Scientist: The target is a DnaA C-terminal domain-containing protein from Mesorhizobium, and the binder is a nanobody, with each chain numbered sequentially.

Target sequence: MKRVAEKSRPKRVATTLHAMIKQRGIPEWVRQIVRETCIEYGVPMVRVLGACRRAEVCLARYAAIYRVKHIRRRASAKKIGEWFGRDHTSVFFALARHAEITGRPSLTRYALVSCANPKRRPKPRKIR

Starting nanobody: QVQLVESGGGLVQPGGSLRLSCAASGITSRFYLMGWYRQAPGKQRELVARSFMPRETSYADSVKGRFTISRDNDKSTVYLQMNSLKPEDTAVYYCNIERIRPPRIRSEESWGQGTQVTVSS

This is the structural model for those sequences.
């Protein structure tokens, strides 16, 4: 009775990488981008596609989302969210955050109101 | 506490080269955005170059192709190699380290004291 119904999921239940890829229909070209990004950042792919909130995993997830959008500009934030297990607002945040961190061009009009405090530091110049 | 010490500034003729160094101490995480900024008299401080992870570097348009940012992880040191210097590159150059803490928006910054670069005949 108090099994999984009182919690969003059991503590030891984990979604396997293979299961997430199959269930979400993640295309091979997206999987390749995520794999390469995970190697670069030194994090497991299953955590990037999962719910992990560790800093290094979040940074890798933002980079992977940005790279997917950069390759396929017409892919919607909703579609990308389906692949990454995130809603479209989280995708917009990831795109904006990665661009802001790295100085890469913005791929979204989403404003990082809480991410940027103009009174604390000068705004970085756009890098082309 | 992260502390930064810049060096390598000086007076150089147009077309010359300088290599700025920024020695960092107190680094406890590899998730730092490292960068160089400059401020000329009467102007706002502007970004020159940034480095995050080995593959994420960016440069201001005015220095692209002439300046190169790099890191020596063994020495906790970041460099700015400046080639083909022009009088308009004259400024105080500041090293900056910014700790990135996603998903949090706020970050901690540390700045060096600055090093003067003067490019004139």
């Amino acid at each position: 009775m108090k099994r999984v119904a009182e919690k969003s999921r059991p503590k030891r239940v984990a979604t396997t990488l293979h299961a997430m890829i199959k269930q979400r229909g993640i295309p091979e070209w997206v999987r390749q981008i995520v794999r390469e990004t995970c190697i670069e950042y030194g994090v497991p792919m299953v955590r990037v596609l999962g719910a992990c909130r560790r800093a290094e995993v979040c940074l890798a997830r933002y980079a992977a989302i940005y790279r997917v959008k950069h390759i396929r500009r017409r892919a919607s934030a909703k579609k990308i969210g389906e692949w990454f297990g995130r809603d479209h607002t989280s995708v917009f945040f990831a795109l904006a955050r990665h661009a802001e961190i790295t100085g890469r061009p913005s791929l979204t009009r989403y404003a990082l109101v809480s991410c940027a405090n103009p009174k604390r530091r000068p705004k970085p110049r756009k890098i082309r | 506490q992260v502390q930064l010490v810049e060096s390598g500034g000086g007076l150089v003729q147009p077309g010359g080269s300088l290599r700025l160094s920024c020695a960092a101490s107190g680094i406890t995480s590899r998730f730092y955005l490292m960068g160089w900024y400059r401020q000329a008299p009467g102007k706002q401080r502007e970004l020159v170059a940034r480095s995050f992870m080995p593959r994420e570097t960016s440069y201001a348009d005015s220095v692209k192709g002439r300046f190169t940012i790099s890191r020596d992880n063994d020495k906790s040191t970041v460099y700015l190699q400046m080639n083909s210097l022009k009088p308009e590159d004259t400024a105080v150059y500041y090293c900056n380290i910014e700790r990135i803490r996603p998903p949090r928006i706020r970050s901690e910054e540390s700045w060096g004291q600055g090093t003067q670069v003067t490019v004139s005949s």

Colleague: Every structure and binding outcome here is a computed prediction, with no measured affinity behind it.

Scientist: The first candidate has R to Y at position 104 in CDR3, where the binder's backbone hydrogen-bonds to target R97. What happens?

Colleague: Predicted affinity holds about level, so the start remains the incumbent, our best so far. Y104 only grazes target R97 and S114. In a shifted pose, binder P103 takes over the backbone bond and meets target F93, which may compensate.

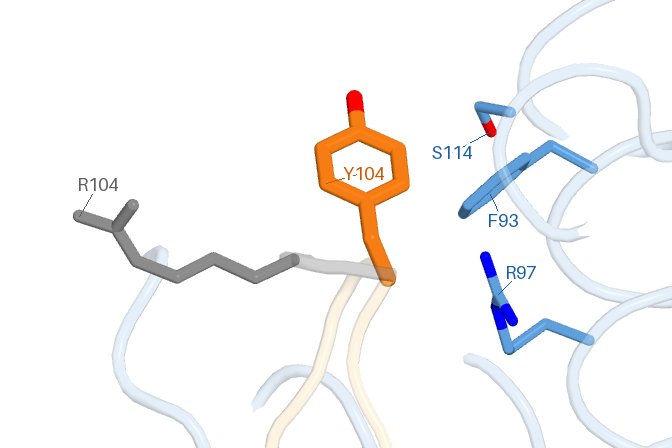
R to Y at position 104 near target F93, R97 and S114, with the old side chain gray, the new one orange and target residues blue. The close-ups each come from a single predicted structure, whose polar contacts are dashed; only those that persist from model to model count as bonds in the text.

Scientist: What about R to F at position 55 in CDR2? That arginine lies against target E40.

Colleague: It is predicted to diminish binding, and is dropped. No reliable pose emerges. A phenyl ring probably suits the acidic neighbor less than a flexible, positive side chain does.

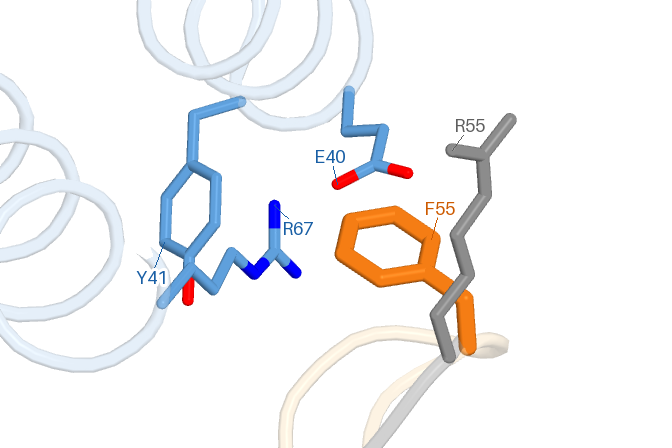
R to F at position 55, with target E40, Y41 and R67.

Scientist: Next come R to W at position 50 and R to S at position 104. Binder R50 hydrogen-bonds to target E100's backbone, and binder R104's backbone to target R97.

Colleague: Predicted binding is far weaker, with no dependable pose. Since position 104 accepts tyrosine, I suspect the rigid tryptophan cannot replace R50's bond, but serine is not tested alone.

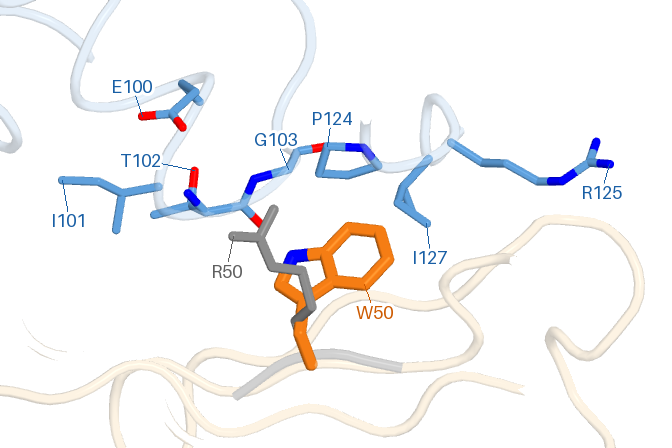
R to W at position 50, overlaid on the earlier pose near target E100, I101 and T102.

Scientist: In CDR1, take R to T at position 30 and L to P at position 33. R30 hydrogen-bonds to target Y41's backbone, while L33 brushes target I101.

Colleague: The pair is predicted to be severely damaging, and its placement is uncertain. Threonine may be too short to reach, or proline may distort the binder's backbone.

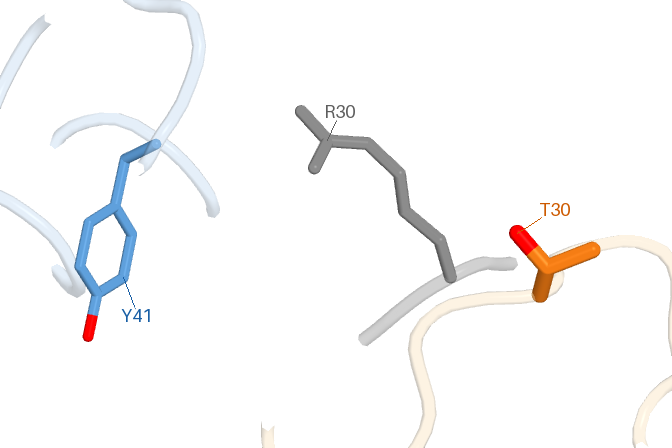
R to T at position 30, overlaid on the earlier pose beside target Y41.

Scientist: And Y to D at position 59 with I to A at position 105? Binder Y59 has no lasting contact, and I105 rests on target S114.

Colleague: They are predicted to be tolerated, without displacing the incumbent. Neither new residue engages steadily, and the pose moves, bringing binder S58 against target G103. The S114 contact seems dispensable.

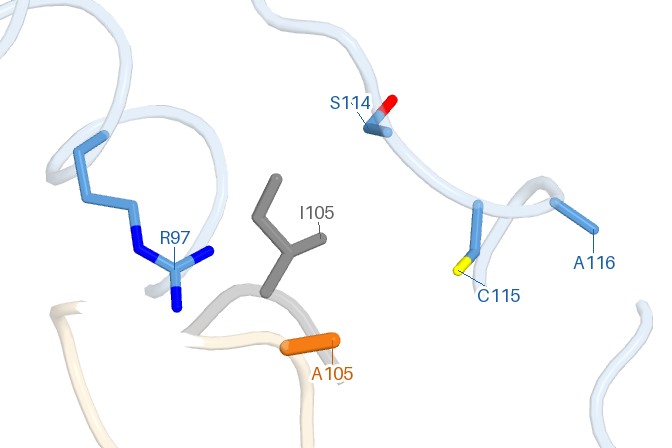
I to A at position 105, with target R97, S114, C115 and A116.

Scientist: Now P to K at position 54 and E to D at position 56. P54 makes no consistent contact. Binder E56 forms salt bridges with target R67 and R104 and touches H98 and T102.

Colleague: Predicted affinity rises, making this the incumbent. The pose adjusts, and K54 lies against target E40, bonding to it through the backbone. D56 keeps the salt bridges and adds a hydrogen bond to target H98, despite sitting near E40's negative charge. Either substitution could supply the gain.

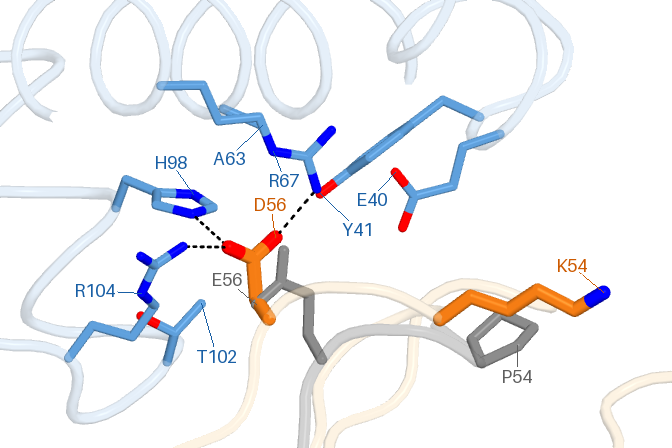
P to K at position 54 and E to D at position 56, with target E40, R67, H98 and R104.

Scientist: Suppose we then make D to S at position 56, changing the aspartate that links target R67, R104 and H98.

Colleague: That is predicted to be harmful, so D56 stays. Serine hydrogen-bonds to target R67 and H98 but cannot form salt bridges. Pairing with the arginines apparently outweighs any repulsion from E40.

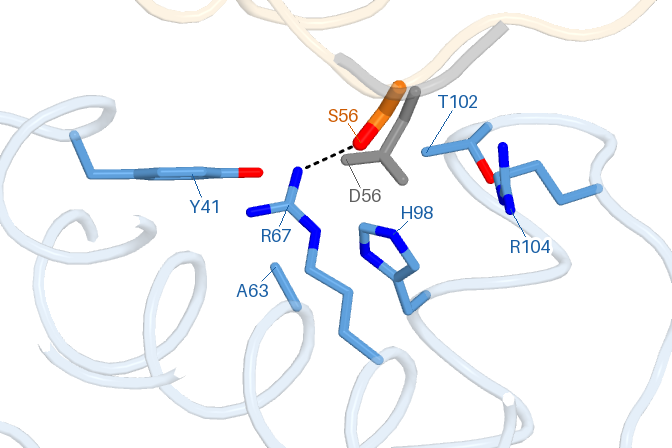
D to S at position 56, with target R67, H98, T102 and R104.

Scientist: How about S to I at position 58? The serine hydrogen-bonds to target T102's backbone and touches G103 and R104.

Colleague: Isoleucine is predicted to boost binding and joins the incumbent. It gives up that bond and sits on target G103, while binder R50 gains a bond to target I101's backbone and binder R55's backbone bonds to target R104. Glycine leaves the loop's surface exposed, and a larger nonpolar group may cover it better.

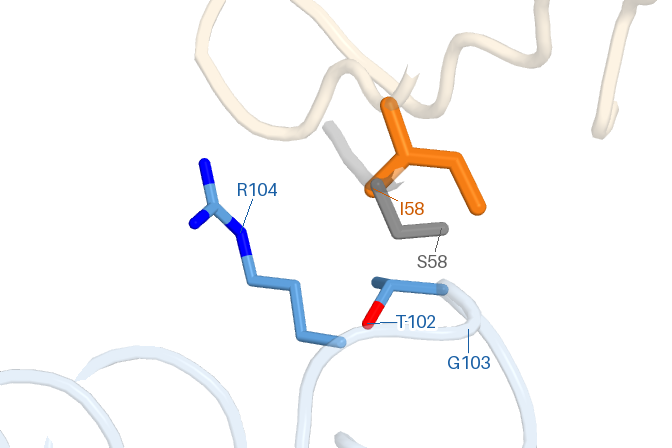
S to I at position 58, with target T102, G103 and R104.

Scientist: Consider R to D at position 30 with L to H at position 33. R30 now bonds to the backbone of target E40 and Y41, and L33 still skims I101.

Colleague: Predicted affinity falls sharply, and no trustworthy pose is found. Aspartate cannot donate arginine's hydrogen bonds, and histidine puts a polar ring beside a greasy residue. Both are plausible culprits.

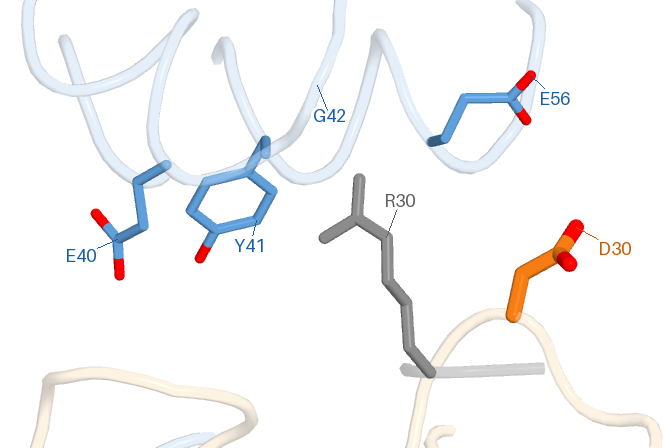
R to D at position 30, overlaid on the earlier pose near target E40, Y41, G42 and E56.

Scientist: What of R to Q at position 30, at that same backbone site, plus F to G at position 31? F31 nestles against target Y41, E56 and L59.

Colleague: This candidate is predicted to diminish binding greatly. Glutamine preserves the bond to Y41, but glycine scarcely reaches L59, and binder P102 also leaves L59 as the pose shifts. The missing ring is the likelier cause, though it isn't isolated.

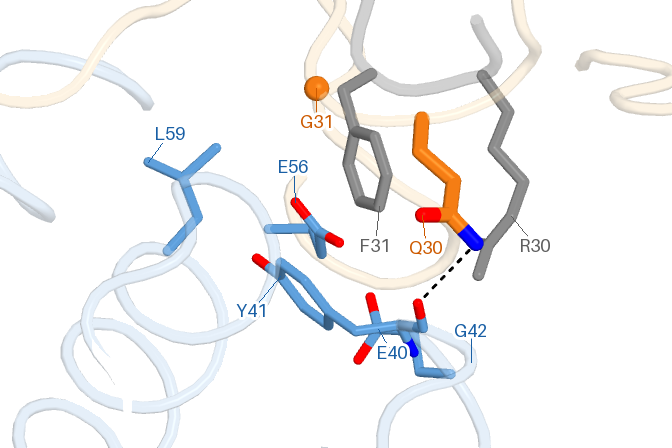
R to Q at position 30 and F to G at position 31, with target E40, Y41, E56 and L59.

Scientist: Next, F to M at position 52 and I to N at position 58. F52 contacts target Y41, I101 and T102, and I58 covers G103.

Colleague: Together they are predicted to be very harmful, leaving the pose unresolved. Methionine lacks the flat aromatic face and asparagine is polar, so both may erode nonpolar packing.

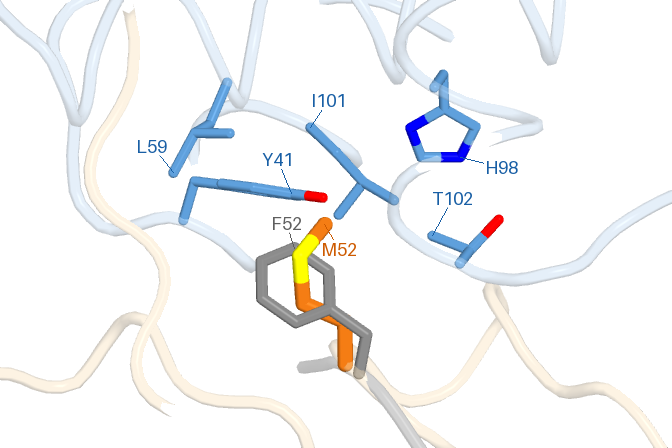
F to M at position 52, with target Y41, L59, I101 and T102.

Scientist: In CDR3, try I to F at position 100 and R to K at position 104. I100 touches target L59 and I101, while binder R104 now has no stable partner.

Colleague: Predicted binding is much weaker. F100 touches the same residues and K104 stays free, but the binder shifts, losing D56's bond to target H98 and P102's contact with L59. The bulkier ring may push the interface out of register.

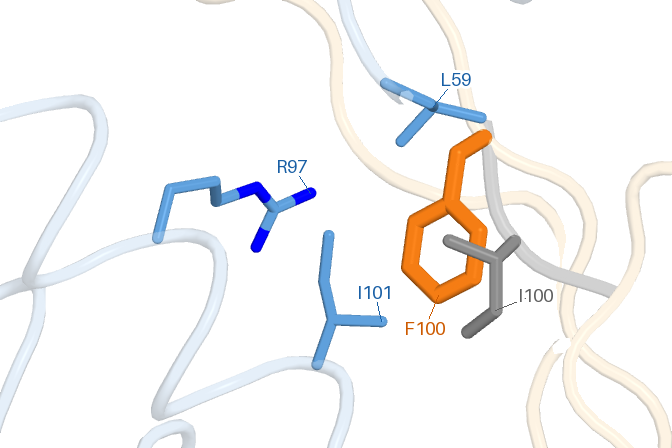
I to F at position 100, with target L59, R97 and I101.

Scientist: And L to F at position 33 with I to V at position 100? L33 hardly meets target I101, whereas I100 lies on both L59 and I101.

Colleague: The combination is predicted to be damaging, so the incumbent stands. F33 reaches I101, but V100 loses steady contact. In the altered pose, binder R50 loses its bond to I101, and R55 its salt bridge with target E40 and bond to target R104. Valine may be too small, or phenylalanine too large.

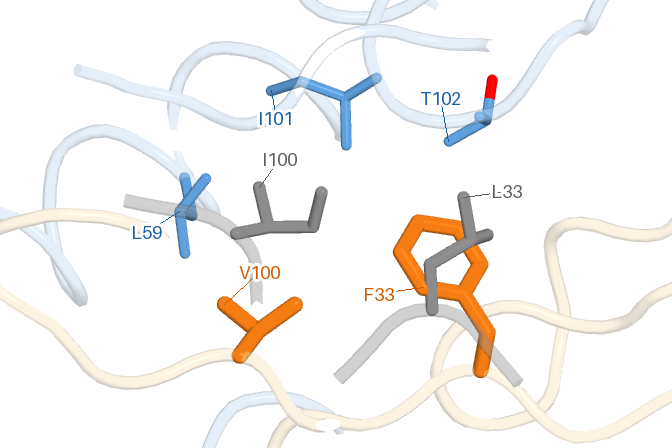
L to F at position 33 and I to V at position 100, with target L59, I101 and T102.

Scientist: What about L to I at position 33, again at the edge of target I101, and E to R at position 98, which has no regular partner?

Colleague: These are predicted to be advantageous, and both enter the incumbent. I33 settles against I101, and binder R50 gains contacts with target E100 and T102, although I100 leaves I101 and P102 leaves L59. Isoleucine's branching may fit better. R98 makes no steady contact, so any contribution from it is unexplained.

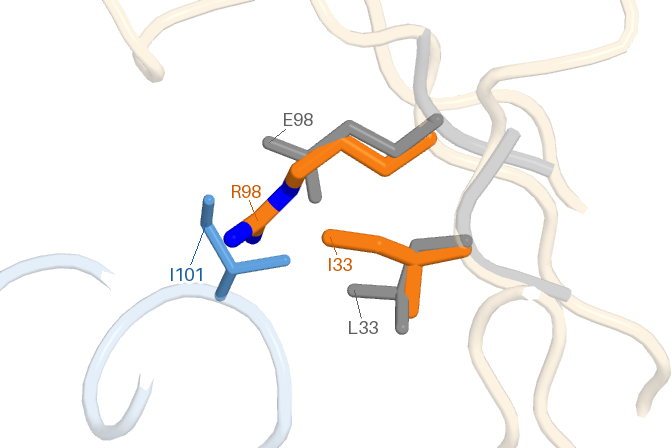
L to I at position 33 and E to R at position 98, with target I101.

Scientist: Now I to N at position 58 and P to F at position 103. I58 rests on target G103 and R104, and binder P103 grazes target R97.

Colleague: Predicted affinity falls, and neither is kept. N58 hydrogen-bonds to G103's backbone, and F103 meets target C58 in a shifted pose. The new contacts may not repay the loss of isoleucine's packing or proline's rigidity.

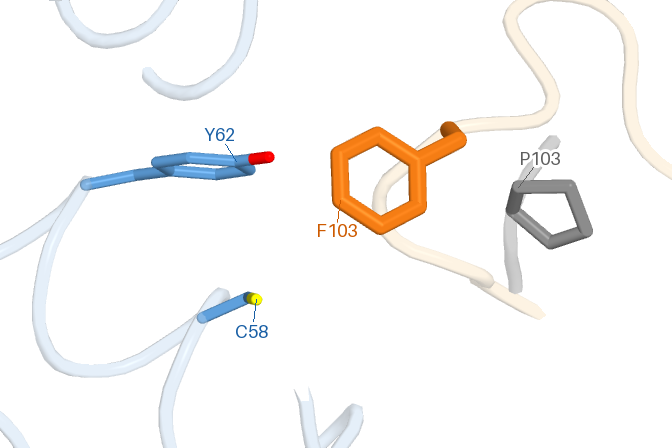
P to F at position 103, with target C58 and Y62.

Scientist: Take F to T at position 31 and R to T at position 55. F31 contacts target Y41, E56 and L59. R55 bonds through its backbone to target E40 and R104, and lies against E40 and the like-charged R67.

Colleague: Predicted binding is far weaker. T55 keeps the backbone bonds and hydrogen-bonds to E40 and R67, but T31 misses Y41, and as the pose moves, binder R30 loses Y41 too. That again suggests a role for F31's ring, though losing R55 may also matter.

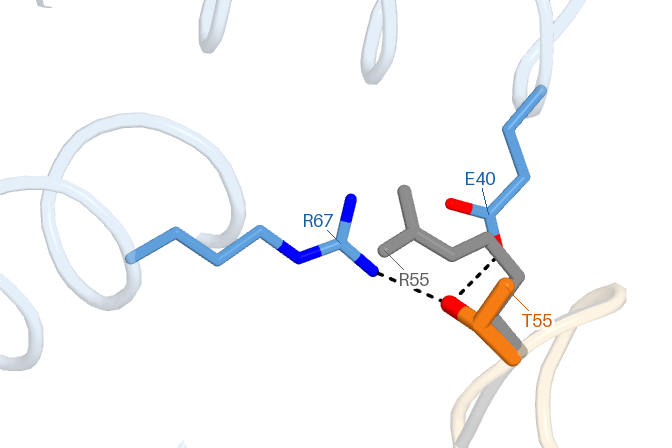
R to T at position 55 near target E40 and R67, with the old binder overlaid on the new pose.

Scientist: How do R to I at position 99 and P to S at position 102 fare? R99 has no persistent contact, and P102 leans on target A55.

Colleague: They are predicted to be helpful, giving a new incumbent. I99 stays out of contact, but in the shifted pose the backbones of S102 and binder I105 bond to target R97, and binder R98 forms a salt bridge with target E100. Removing proline may let CDR3 rearrange, although position 99 could share the credit.

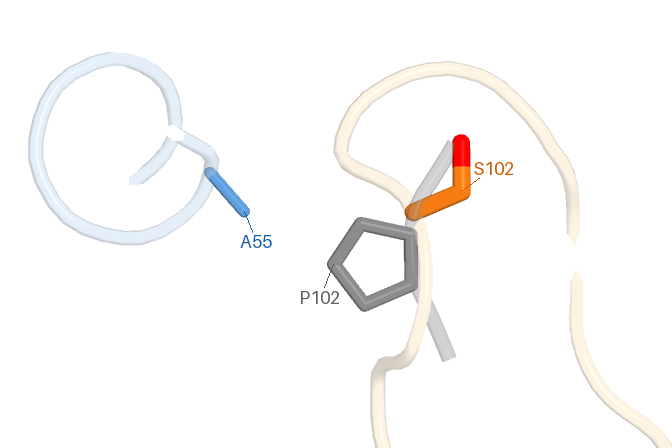
P to S at position 102, with target A55.

Scientist: Which design is best overall?

Colleague: That last one, with predicted binding far stronger than the start's and a confidently modelled interface. It carries I33, K54, D56, I58, R98, I99 and S102.

Final sequence: QVQLVESGGGLVQPGGSLRLSCAASGITSRFYIMGWYRQAPGKQRELVARSFMKRDTIYADSVKGRFTISRDNDKSTVYLQMNSLKPEDTAVYYCNIRIIRSPRIRSEESWGQGTQVTVSS

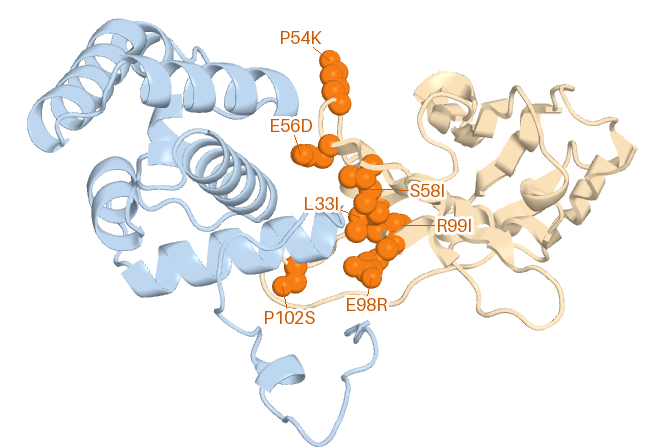
The final complex, with the target pale blue, the binder pale orange and side chains that differ from the start as orange spheres.

Scientist: So what does this target want from a binder?

Colleague: The predictions favor nonpolar cover over target Y41, L59 and I101, using aromatic rings at binder positions 31 and 52 and isoleucines at 33 and 100. They also favor arginines at 30 and 50 to reach the target's backbone, and a CDR3 that offers its own backbone to target R97. Most of that evidence comes from paired substitutions.

The single substitutions speak more clearly. They favor an acid at binder position 56 facing target R67 and R104, isoleucine over serine at 58 against target G103, and arginine over phenylalanine at 55 beside target E40. Binder positions 59, 104 and 105 look more forgiving. The predictions argue against neutralizing position 56 and, more tentatively, against removing the rings at 31 and 52, resizing 100, or putting proline or polar residues at 33.